Mutating a helical minibinder against a Bacteroidota response regulator

The starting design was a 63-residue minibinder that laid its second and third helices against a two-component system response regulator from Bacteroidota.

Target sequence: MNERKKVLIVEDTKMLRMSLEVILQETYEVAGAADGNEALEILRSFTPDIILLDLMLPYPLDGFSLLRLFKSSPTTNRVPVIIISGMSGDDKIIQGLELGANDFMVKPIKSKELLLKIRNLTGIVQINEENAKQKRLLSTRGSSNGNSKDFFEDSFEAIVEKLNEDELNTIPAIAKKMSVSVSTLERMIKAKYKMTPKQYITEIKLMKAEVLLRQGNTSVKQVSFQSGFNSVAYFCHCFKKKYGKPPKAYAANFVGK

Starting design: PDPDVVRRVRENHRELAARLGPRNDTVMLTASIFEEAMDTGNESLMRSLLRLLQYLVAEARAQ

Here is the predicted structure of the unmutated complex.
Amino acid sequence: MNERKKVLIVEDTKMLRMSLEVILQETYEVAGAADGNEALEILRSFTPDIILLDLMLPYPLDGFSLLRLFKSSPTTNRVPVIIISGMSGDDKIIQGLELGANDFMVKPIKSKELLLKIRNLTGIVQINEENAKQKRLLSTRGSSNGNSKDFFEDSFEAIVEKLNEDELNTIPAIAKKMSVSVSTLERMIKAKYKMTPKQYITEIKLMKAEVLLRQGNTSVKQVSFQSGFNSVAYFCHCFKKKYGKPPKAYAANFVGK
Amino acid sequence: PDPDVVRRVRENHRELAARLGPRNDTVMLTASIFEEAMDTGNESLMRSLLRLLQYLVAEARAQ
Repeated sequence: MNERKKVLIVEDTKMLRMSLEVILQETYEVAGAADGNEALEILRSFTPDIILLDLMLPYPLDGFSLLRLFKSSPTTNRVPVIIISGMSGDDKIIQGLELGANDFMVKPIKSKELLLKIRNLTGIVQINEENAKQKRLLSTRGSSNGNSKDFFEDSFEAIVEKLNEDELNTIPAIAKKMSVSVSTLERMIKAKYKMTPKQYITEIKLMKAEVLLRQGNTSVKQVSFQSGFNSVAYFCHCFKKKYGKPPKAYAANFVGK
Repeated sequence: PDPDVVRRVRENHRELAARLGPRNDTVMLTASIFEEAMDTGNESLMRSLLRLLQYLVAEARAQ
């Protein structure tokens, strides 16, 4: 109750780093580093609950290299990272999120947004670690994650495979399980699949429905429910749009085989 | 918050913006900290912001 969460700030601009310390020191124990070497030295004796990482750090350890180190080390790989970028361009933000960053901010930094993102991520990660003690890790069992450079895709695919479970039917629920913000999840789905999150989830549900129909399940209502749809009428509409036939007509091809 | 402290914050922030530019990342963040302190009535934060701005203006003057 009296122990404050710990924030590591990695930012090379002194005036900006001091300003971040002022707002964050009201609530958190804060350490600031001007570059990657300072950050690594601080980490020897300071165990952060979250890291704010500017992607544009001076040579030799740029922000992407440092993020990769954090996410590959056993002592820091579960620490959430918010990346900070001076550019709104999707390429650098996407790269950081692929390396395992949990959220992002574009400069100029707004205090209310920063405080909210830190509170959300430190609450989410703490809950997930407590749950992992009781239930084992949620996300990595069915994924190909050896030395993978795309942590987002590996985690997302594992969670999407389990979409029929009640607790994972919504975009916010998926984001929570991935320990990322909803805005991060939406941005990455659009970047990776060129779809809205809702479109992508619907596509996956329809693919599951098609498999169920191939397996001989003749109840359109059961298939709709087992695929995660809340409306049989909406399911039938979407299925016909994707596969060219209503589900019942589609299933007729497999009856008696 | 204390009106005299608020006035001093505004004065120092205006000078910082004039020296660094109104779109400078530090100028923008300190403006956001001011809004947070005003919205929450946080006098401690406002006084910490004043001390920070006085330091930053002094550094900006020294170049």

Binder helix 2 ran across the target's Leu16, Ser19, Leu20 and Ile23 and the neighbouring loop from Lys107 to Lys110, with the binder's Ser32 and Ile33 hydrogen bonding to target Ser111. Helix 3 followed the target helix that carries Lys14, Met15, Met18, Val22 and Glu26, presenting Leu45, Leu52, Tyr55 and Leu56 to it.

All structures and outcomes here were predicted by computation, and none was measured. At each step, mutations were made on the template, meaning the best design so far, and the variant was compared with it. Mutations always refer to the binder.

Step 1. D25S and A60D together sent computed binding sharply down. Asp25, in helix 2, had rested against the target's Leu16 and Lys107; serine kept only Leu16, and binder Ser32 also lost its packing on target Lys110. In helix 3, Asp60 grazed target Met15 much as alanine had. Removing an acid from beside a lysine and adding one beside a methionine could both have been costly, but the pair did not separate them.

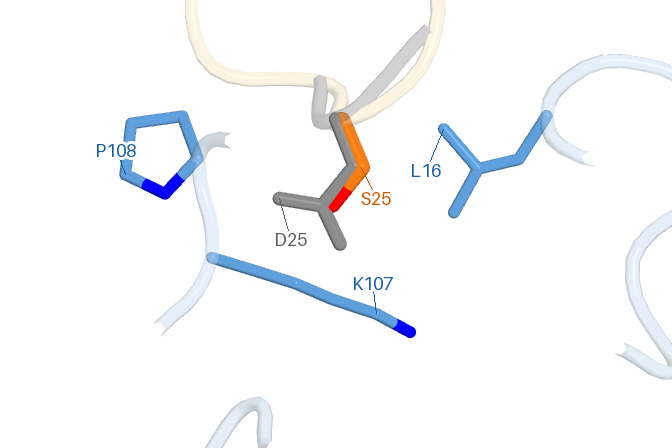
D25S beside target Leu16, Lys107 and Pro108, with the old side chain in gray, the new one in orange and the target's residues in blue. The close-ups each come from a single predicted structure, whose polar contacts are dashed; some don't hold up in repeat predictions, and the text doesn't count them.

Step 2. S48Y made the design far less likely to bind, by the model. Ser48, in helix 3, had made only glancing contact with the target's Val22 and Glu26, and the tyrosine variant could not be placed reliably. A light contact need not mean spare room, and the ring may have been too large to fit between the helices.

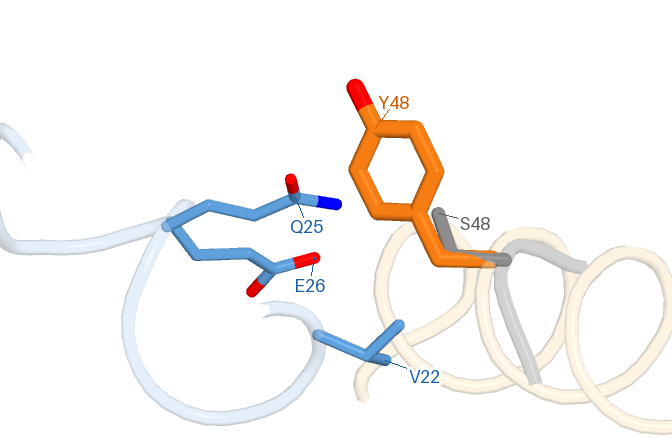
S48Y with target Val22, Gln25 and Glu26.

Step 3. The pair L29D and L49D gave a much poorer predicted binder, with no dependable binding geometry. Leu29, in helix 2, had sat among the target's Leu16, Ser19, Leu20 and Ile109, whereas Leu49, in helix 3, only brushed target Val22. Burying a carboxylate in that largely nonpolar pocket would be expensive, though Asp49 could also have contributed by disturbing the binder's own packing.

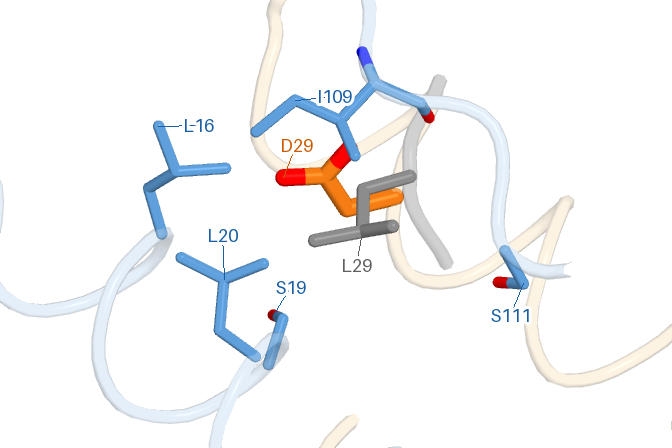
L29D, laid onto the earlier design's pose, with target Leu16, Ser19, Leu20, Ile109 and Ser111.

Step 4. L29F ranked lower than the template. The ring kept all of leucine's partners and also reached the target's Ile23, Ser111 and Leu114, while binder Leu45 came away from target Val22. Touching more of the target was therefore no guarantee of a better fit. Phenylalanine may have overfilled the pocket and shifted the neighbouring helix.

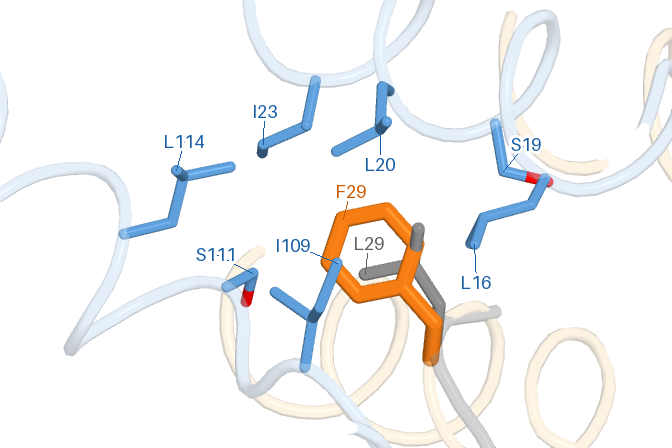
L29F among target Leu16, Ser19, Leu20, Ile23, Ile109, Ser111 and Leu114.

Step 5. With S32V and L49A, computed binding fell steeply. Ser32, in helix 2, had packed on target Lys110 and hydrogen bonded to Ser111, including its backbone; Leu49 had been at the margin of target Val22. The variant found no convincing position. Valine has no hydroxyl to make those bonds, which is a plausible cause, but shortening Leu49 might equally have loosened the binder's fold.

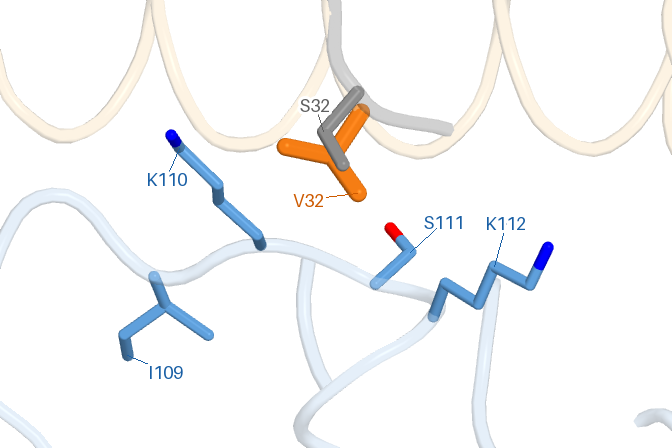
S32V, laid onto the earlier design's pose, with target Ile109, Lys110, Ser111 and Lys112.

Step 6. A60V gave a better predicted binder and became the template. Near the end of helix 3, alanine had scarcely reached target Met15, and valine now packed against it. The extra methyl groups presumably closed a small gap at the edge of the interface, with chemistry well suited to a methionine.

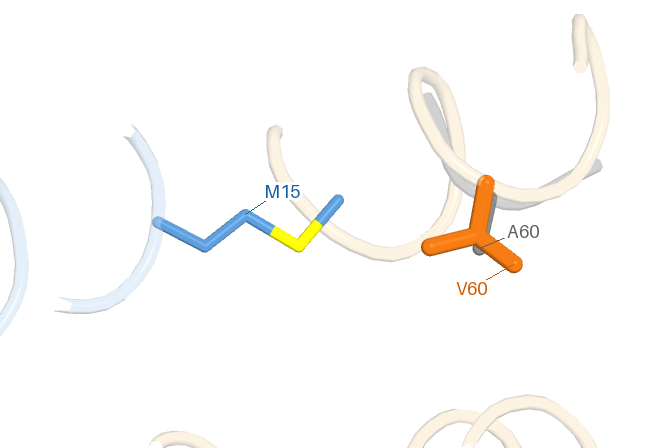
A60V next to target Met15.

Step 7. L29I ranked far below the new template. Leucine's seat among the target's Leu16, Ser19, Leu20 and Ile109 gave way to an uncertain pose. Isoleucine has the same volume and similar hydrophobicity, so shape was the likely issue: it branches closer to the backbone, which changes its reach and suits a helix less well.

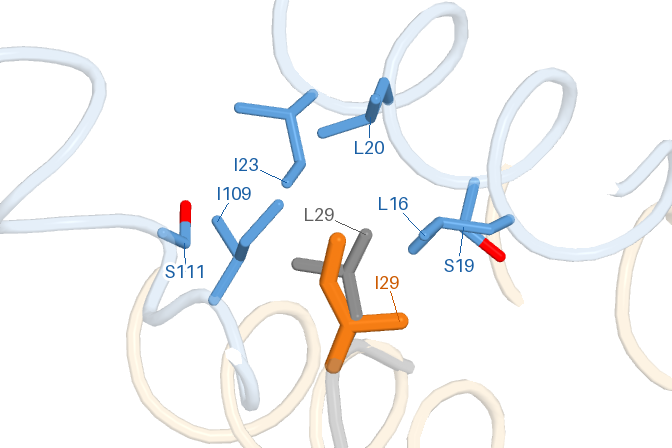
L29I among target Leu16, Ser19, Leu20, Ile23, Ile109 and Ser111.

Step 8. L45R lowered computed binding. Leu45, early in helix 3, had packed on the target's Val22, Ile23 and Glu26. Arginine formed a salt bridge with Glu26 and hydrogen bonds to it and to the Ile23 backbone, but gave up the packing on Val22 and Ile23. Helix 2 rearranged its contacts too: Leu29, Ile33 and Glu36 picked up the target's Ile23, Val22 and Lys112, respectively, while Ser32 and Ile33 each lost a hydrogen bond to Ser111. The new polar interactions apparently did not repay those losses.

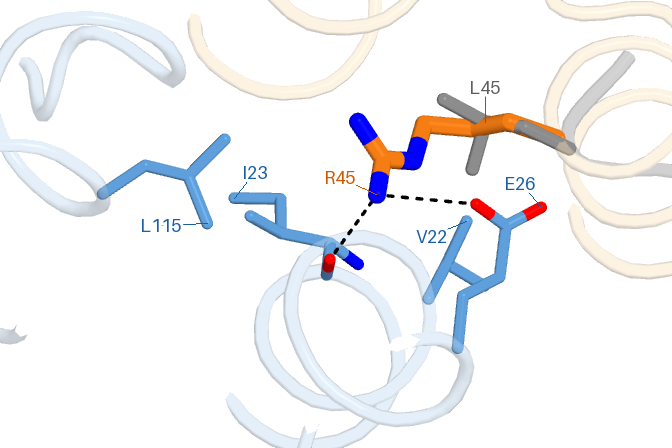
L45R with target Val22, Ile23, Glu26 and Leu115.

Step 9. L45H left the design much less likely to bind, by the model. Of leucine's partners, histidine retained only target Glu26. Binder Ser32 and Ile33 again lost hydrogen bonds to Ser111, and Ile33 also left target Ser19. Both replacements thus suggested that nonpolar packing at position 45 helped hold helix 2 in place, with histidine lacking even arginine's compensating salt bridge.

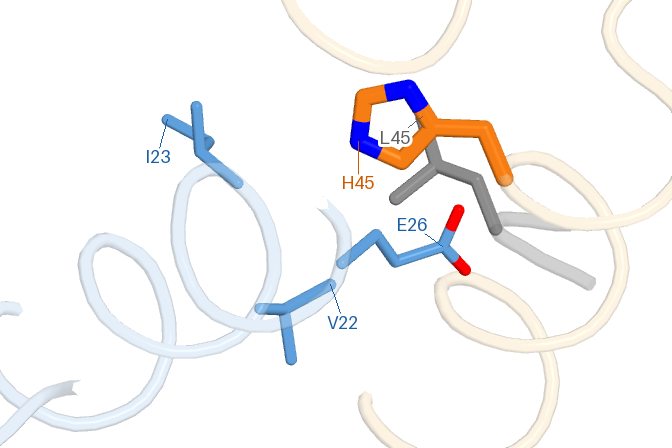
L45H with target Val22, Ile23 and Glu26.

Step 10. L52E produced a large drop in computed binding. Leu52, midway along helix 3, had covered the target's Met18, Ser19 and Val22, and the glutamate variant had no well-defined pose. That patch offered no positive partner for a carboxylate, so glutamate probably suited it in neither shape nor charge.

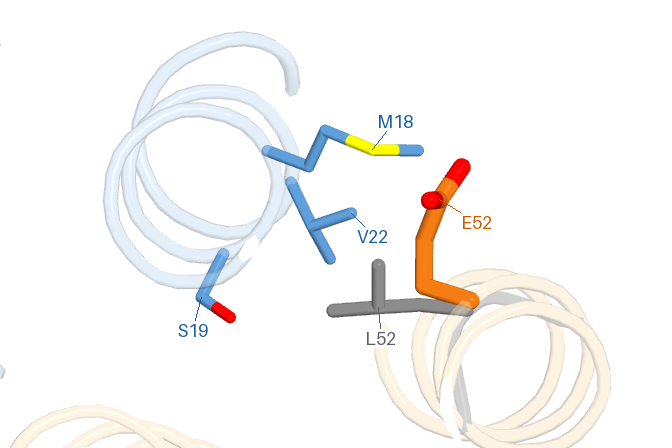
L52E, laid onto the earlier design's pose, with target Met18, Ser19 and Val22.

Step 11. L52F was a far poorer predicted binder than the template. The side chain facing the target's Met18, Ser19 and Val22 stayed hydrophobic, yet the model could not settle on a complex. Polarity alone could therefore not account for the sensitivity here, and a broad, flat ring may have been a bad match for the space leucine filled.

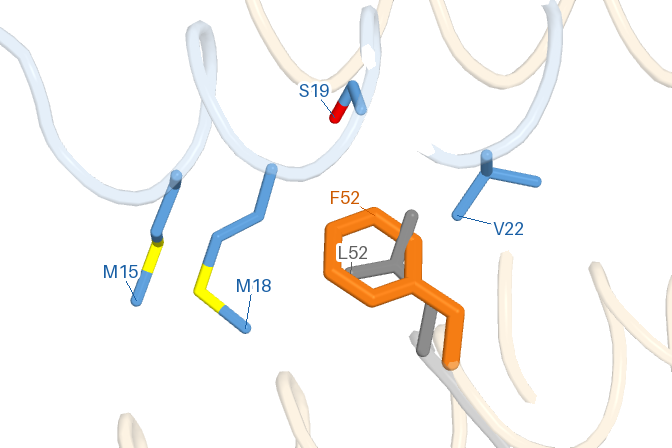
L52F with target Met15, Met18, Ser19 and Val22.

Step 12. S44E ranked lower. In the template, Ser44 at the start of helix 3 hydrogen bonded to target Glu26. The mutation replaced that donor with a negative charge close to the same carboxylate, so the lost bond and the repulsion offered a straightforward explanation.

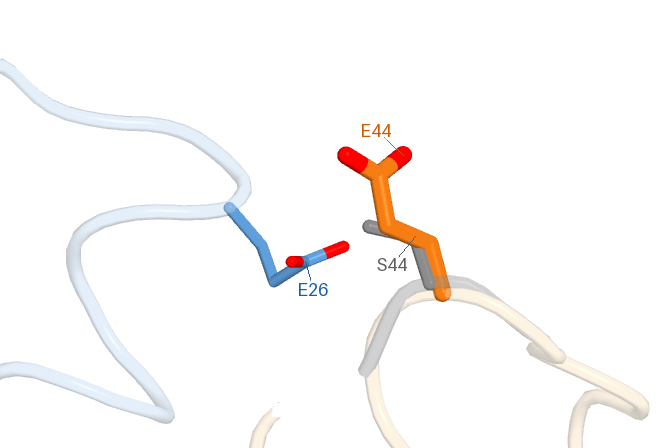
S44E beside target Glu26.

Step 13. Combining L29M with L56W drove computed binding far down. Leu29 had occupied the pocket lined by the target's Leu16, Ser19, Leu20 and Ile109, and Leu56, in helix 3, had lain on target Met15. With no trustworthy pose, neither new side chain could be assessed. Methionine may have fitted the pocket poorly, tryptophan may have been too bulky, or both.

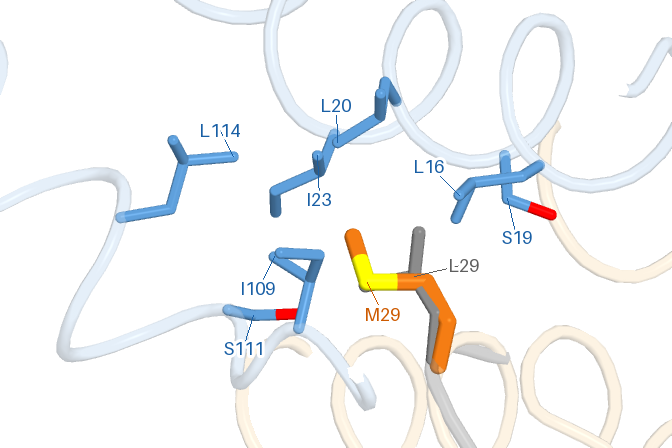
L29M among target Leu16, Ser19, Leu20, Ile23, Ile109, Ser111 and Leu114.

Step 14. L52M also ranked far below the template. Although methionine is close to leucine in size and is nonpolar, the packing on the target's Met18, Ser19 and Val22 was replaced by an unreliable placement. Taken with glutamate and phenylalanine, this suggested that the site depended on leucine's compact, branched shape.

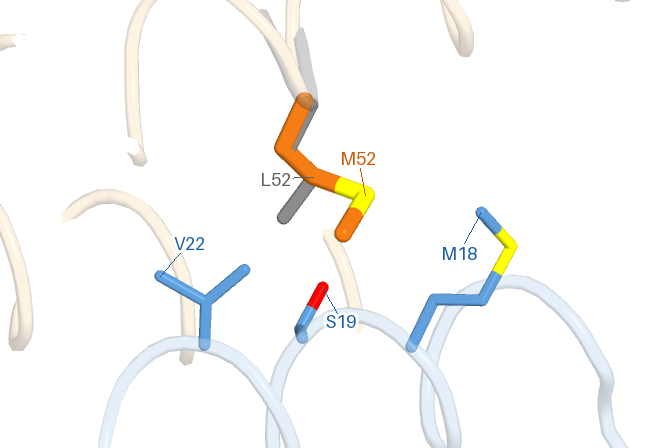
L52M with target Met18, Ser19 and Val22.

Step 15. T26S with L29M made binding much less likely, by the model. Thr26, in helix 2, had packed on target Met15 and hydrogen bonded to the Leu16 backbone, a turn away from Leu29 in its pocket. Serine kept the hydroxyl but dropped the methyl group, and the variant's pose was again uncertain. L29M was common to this step and step 13, which made it a suspect, but it was never tested alone.

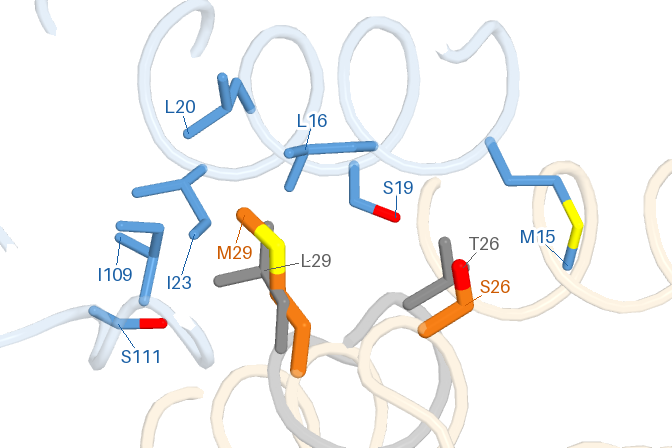
L29M and T26S with target Met15, Leu16, Ser19, Leu20, Ile23, Ile109 and Ser111.

Step 16. R19Y and D39E together raised computed binding, and both joined Val60 in the template. Binder position 19, in helix 1, had no consistent target contact as either arginine or tyrosine. In helix 2, Asp39 had none either, but the longer glutamate formed a salt bridge with target Lys112. That bridge was the visible explanation, although an effect of Tyr19 on the binder itself could not be excluded.

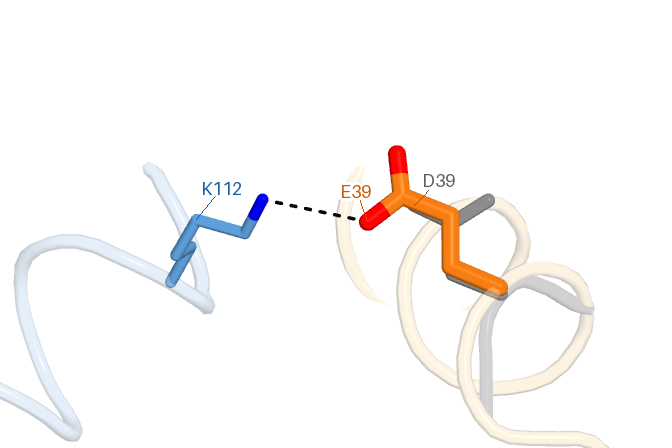
D39E beside target Lys112.

Step 17. E36K gave a poorer predicted binder. Glu36, in helix 2, had packed on target Leu115; lysine kept that contact and added Ile23. Meanwhile, binder Ser44 lost its hydrogen bond to target Glu26 and Leu45 slipped off Val22. The charge reversal near target Lys112 may have unsettled this end of the interface, though the contacts showed no direct repulsion.

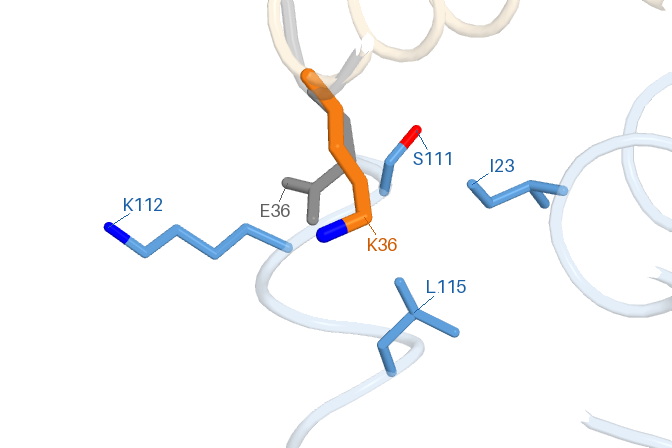
E36K with target Ile23, Ser111, Lys112 and Leu115.

Step 18. L56F ranked higher and was carried forward. Leucine had touched only target Met15, whereas phenylalanine lay against both Met15 and Met18. Binder Val60 lost its own packing on Met15 in the exchange. Aromatic rings pair well with methionine, and spanning the two side chains probably outweighed that loss.

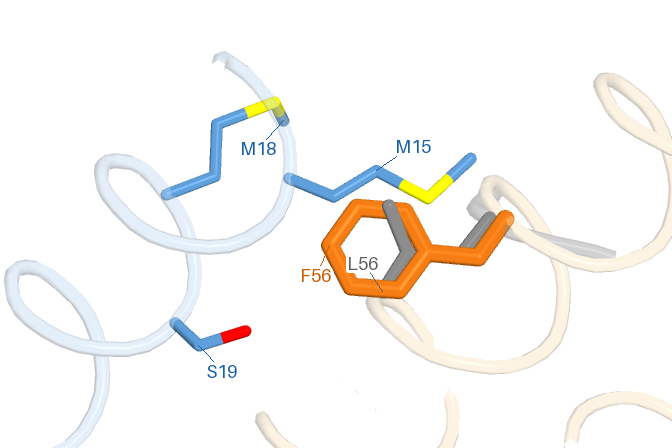
L56F with target Met15, Met18 and Ser19.

The best design overall carried R19Y, D39E, L56F and A60V. It ranked far higher than the start, and its interface was predicted with confidence. It preserved the original central packing, and at its edges binder Glu39 and Glu59 formed salt bridges with the target's Lys112 and Lys14, respectively.

Final design: PDPDVVRRVRENHRELAAYLGPRNDTVMLTASIFEEAMETGNESLMRSLLRLLQYFVAEVRAQ

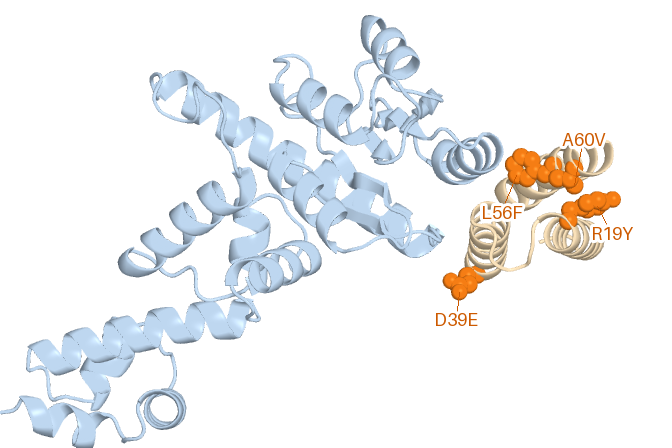
The whole final complex, with the target in pale blue, the binder in pale orange and the side chains that differ from the start as orange spheres.

For this target, the predictions favored a closely fitted core of leucines: binder position 29 in the Leu16, Leu20 and Ile109 pocket, 45 over Val22 and Ile23, and 52 over Met18 and Val22. Every variant that replaced one of them ranked lower, even with another hydrophobic residue at 29 or 52. Around that core, the favored design kept Asp25 by target Lys107, Thr26 by Met15 and Leu16, and Ser32 bonded to Ser111, although these were changed only in pairs.

The predicted gains came at the rim, from nonpolar cover for the target's methionines (phenylalanine at binder position 56 and, earlier, valine at 60) and probably from a glutamate at 39 long enough to reach Lys112. The predictions argued against a large ring at 48, lysine at 36, an acid at 44 facing target Glu26, and trading core packing for new polar contacts.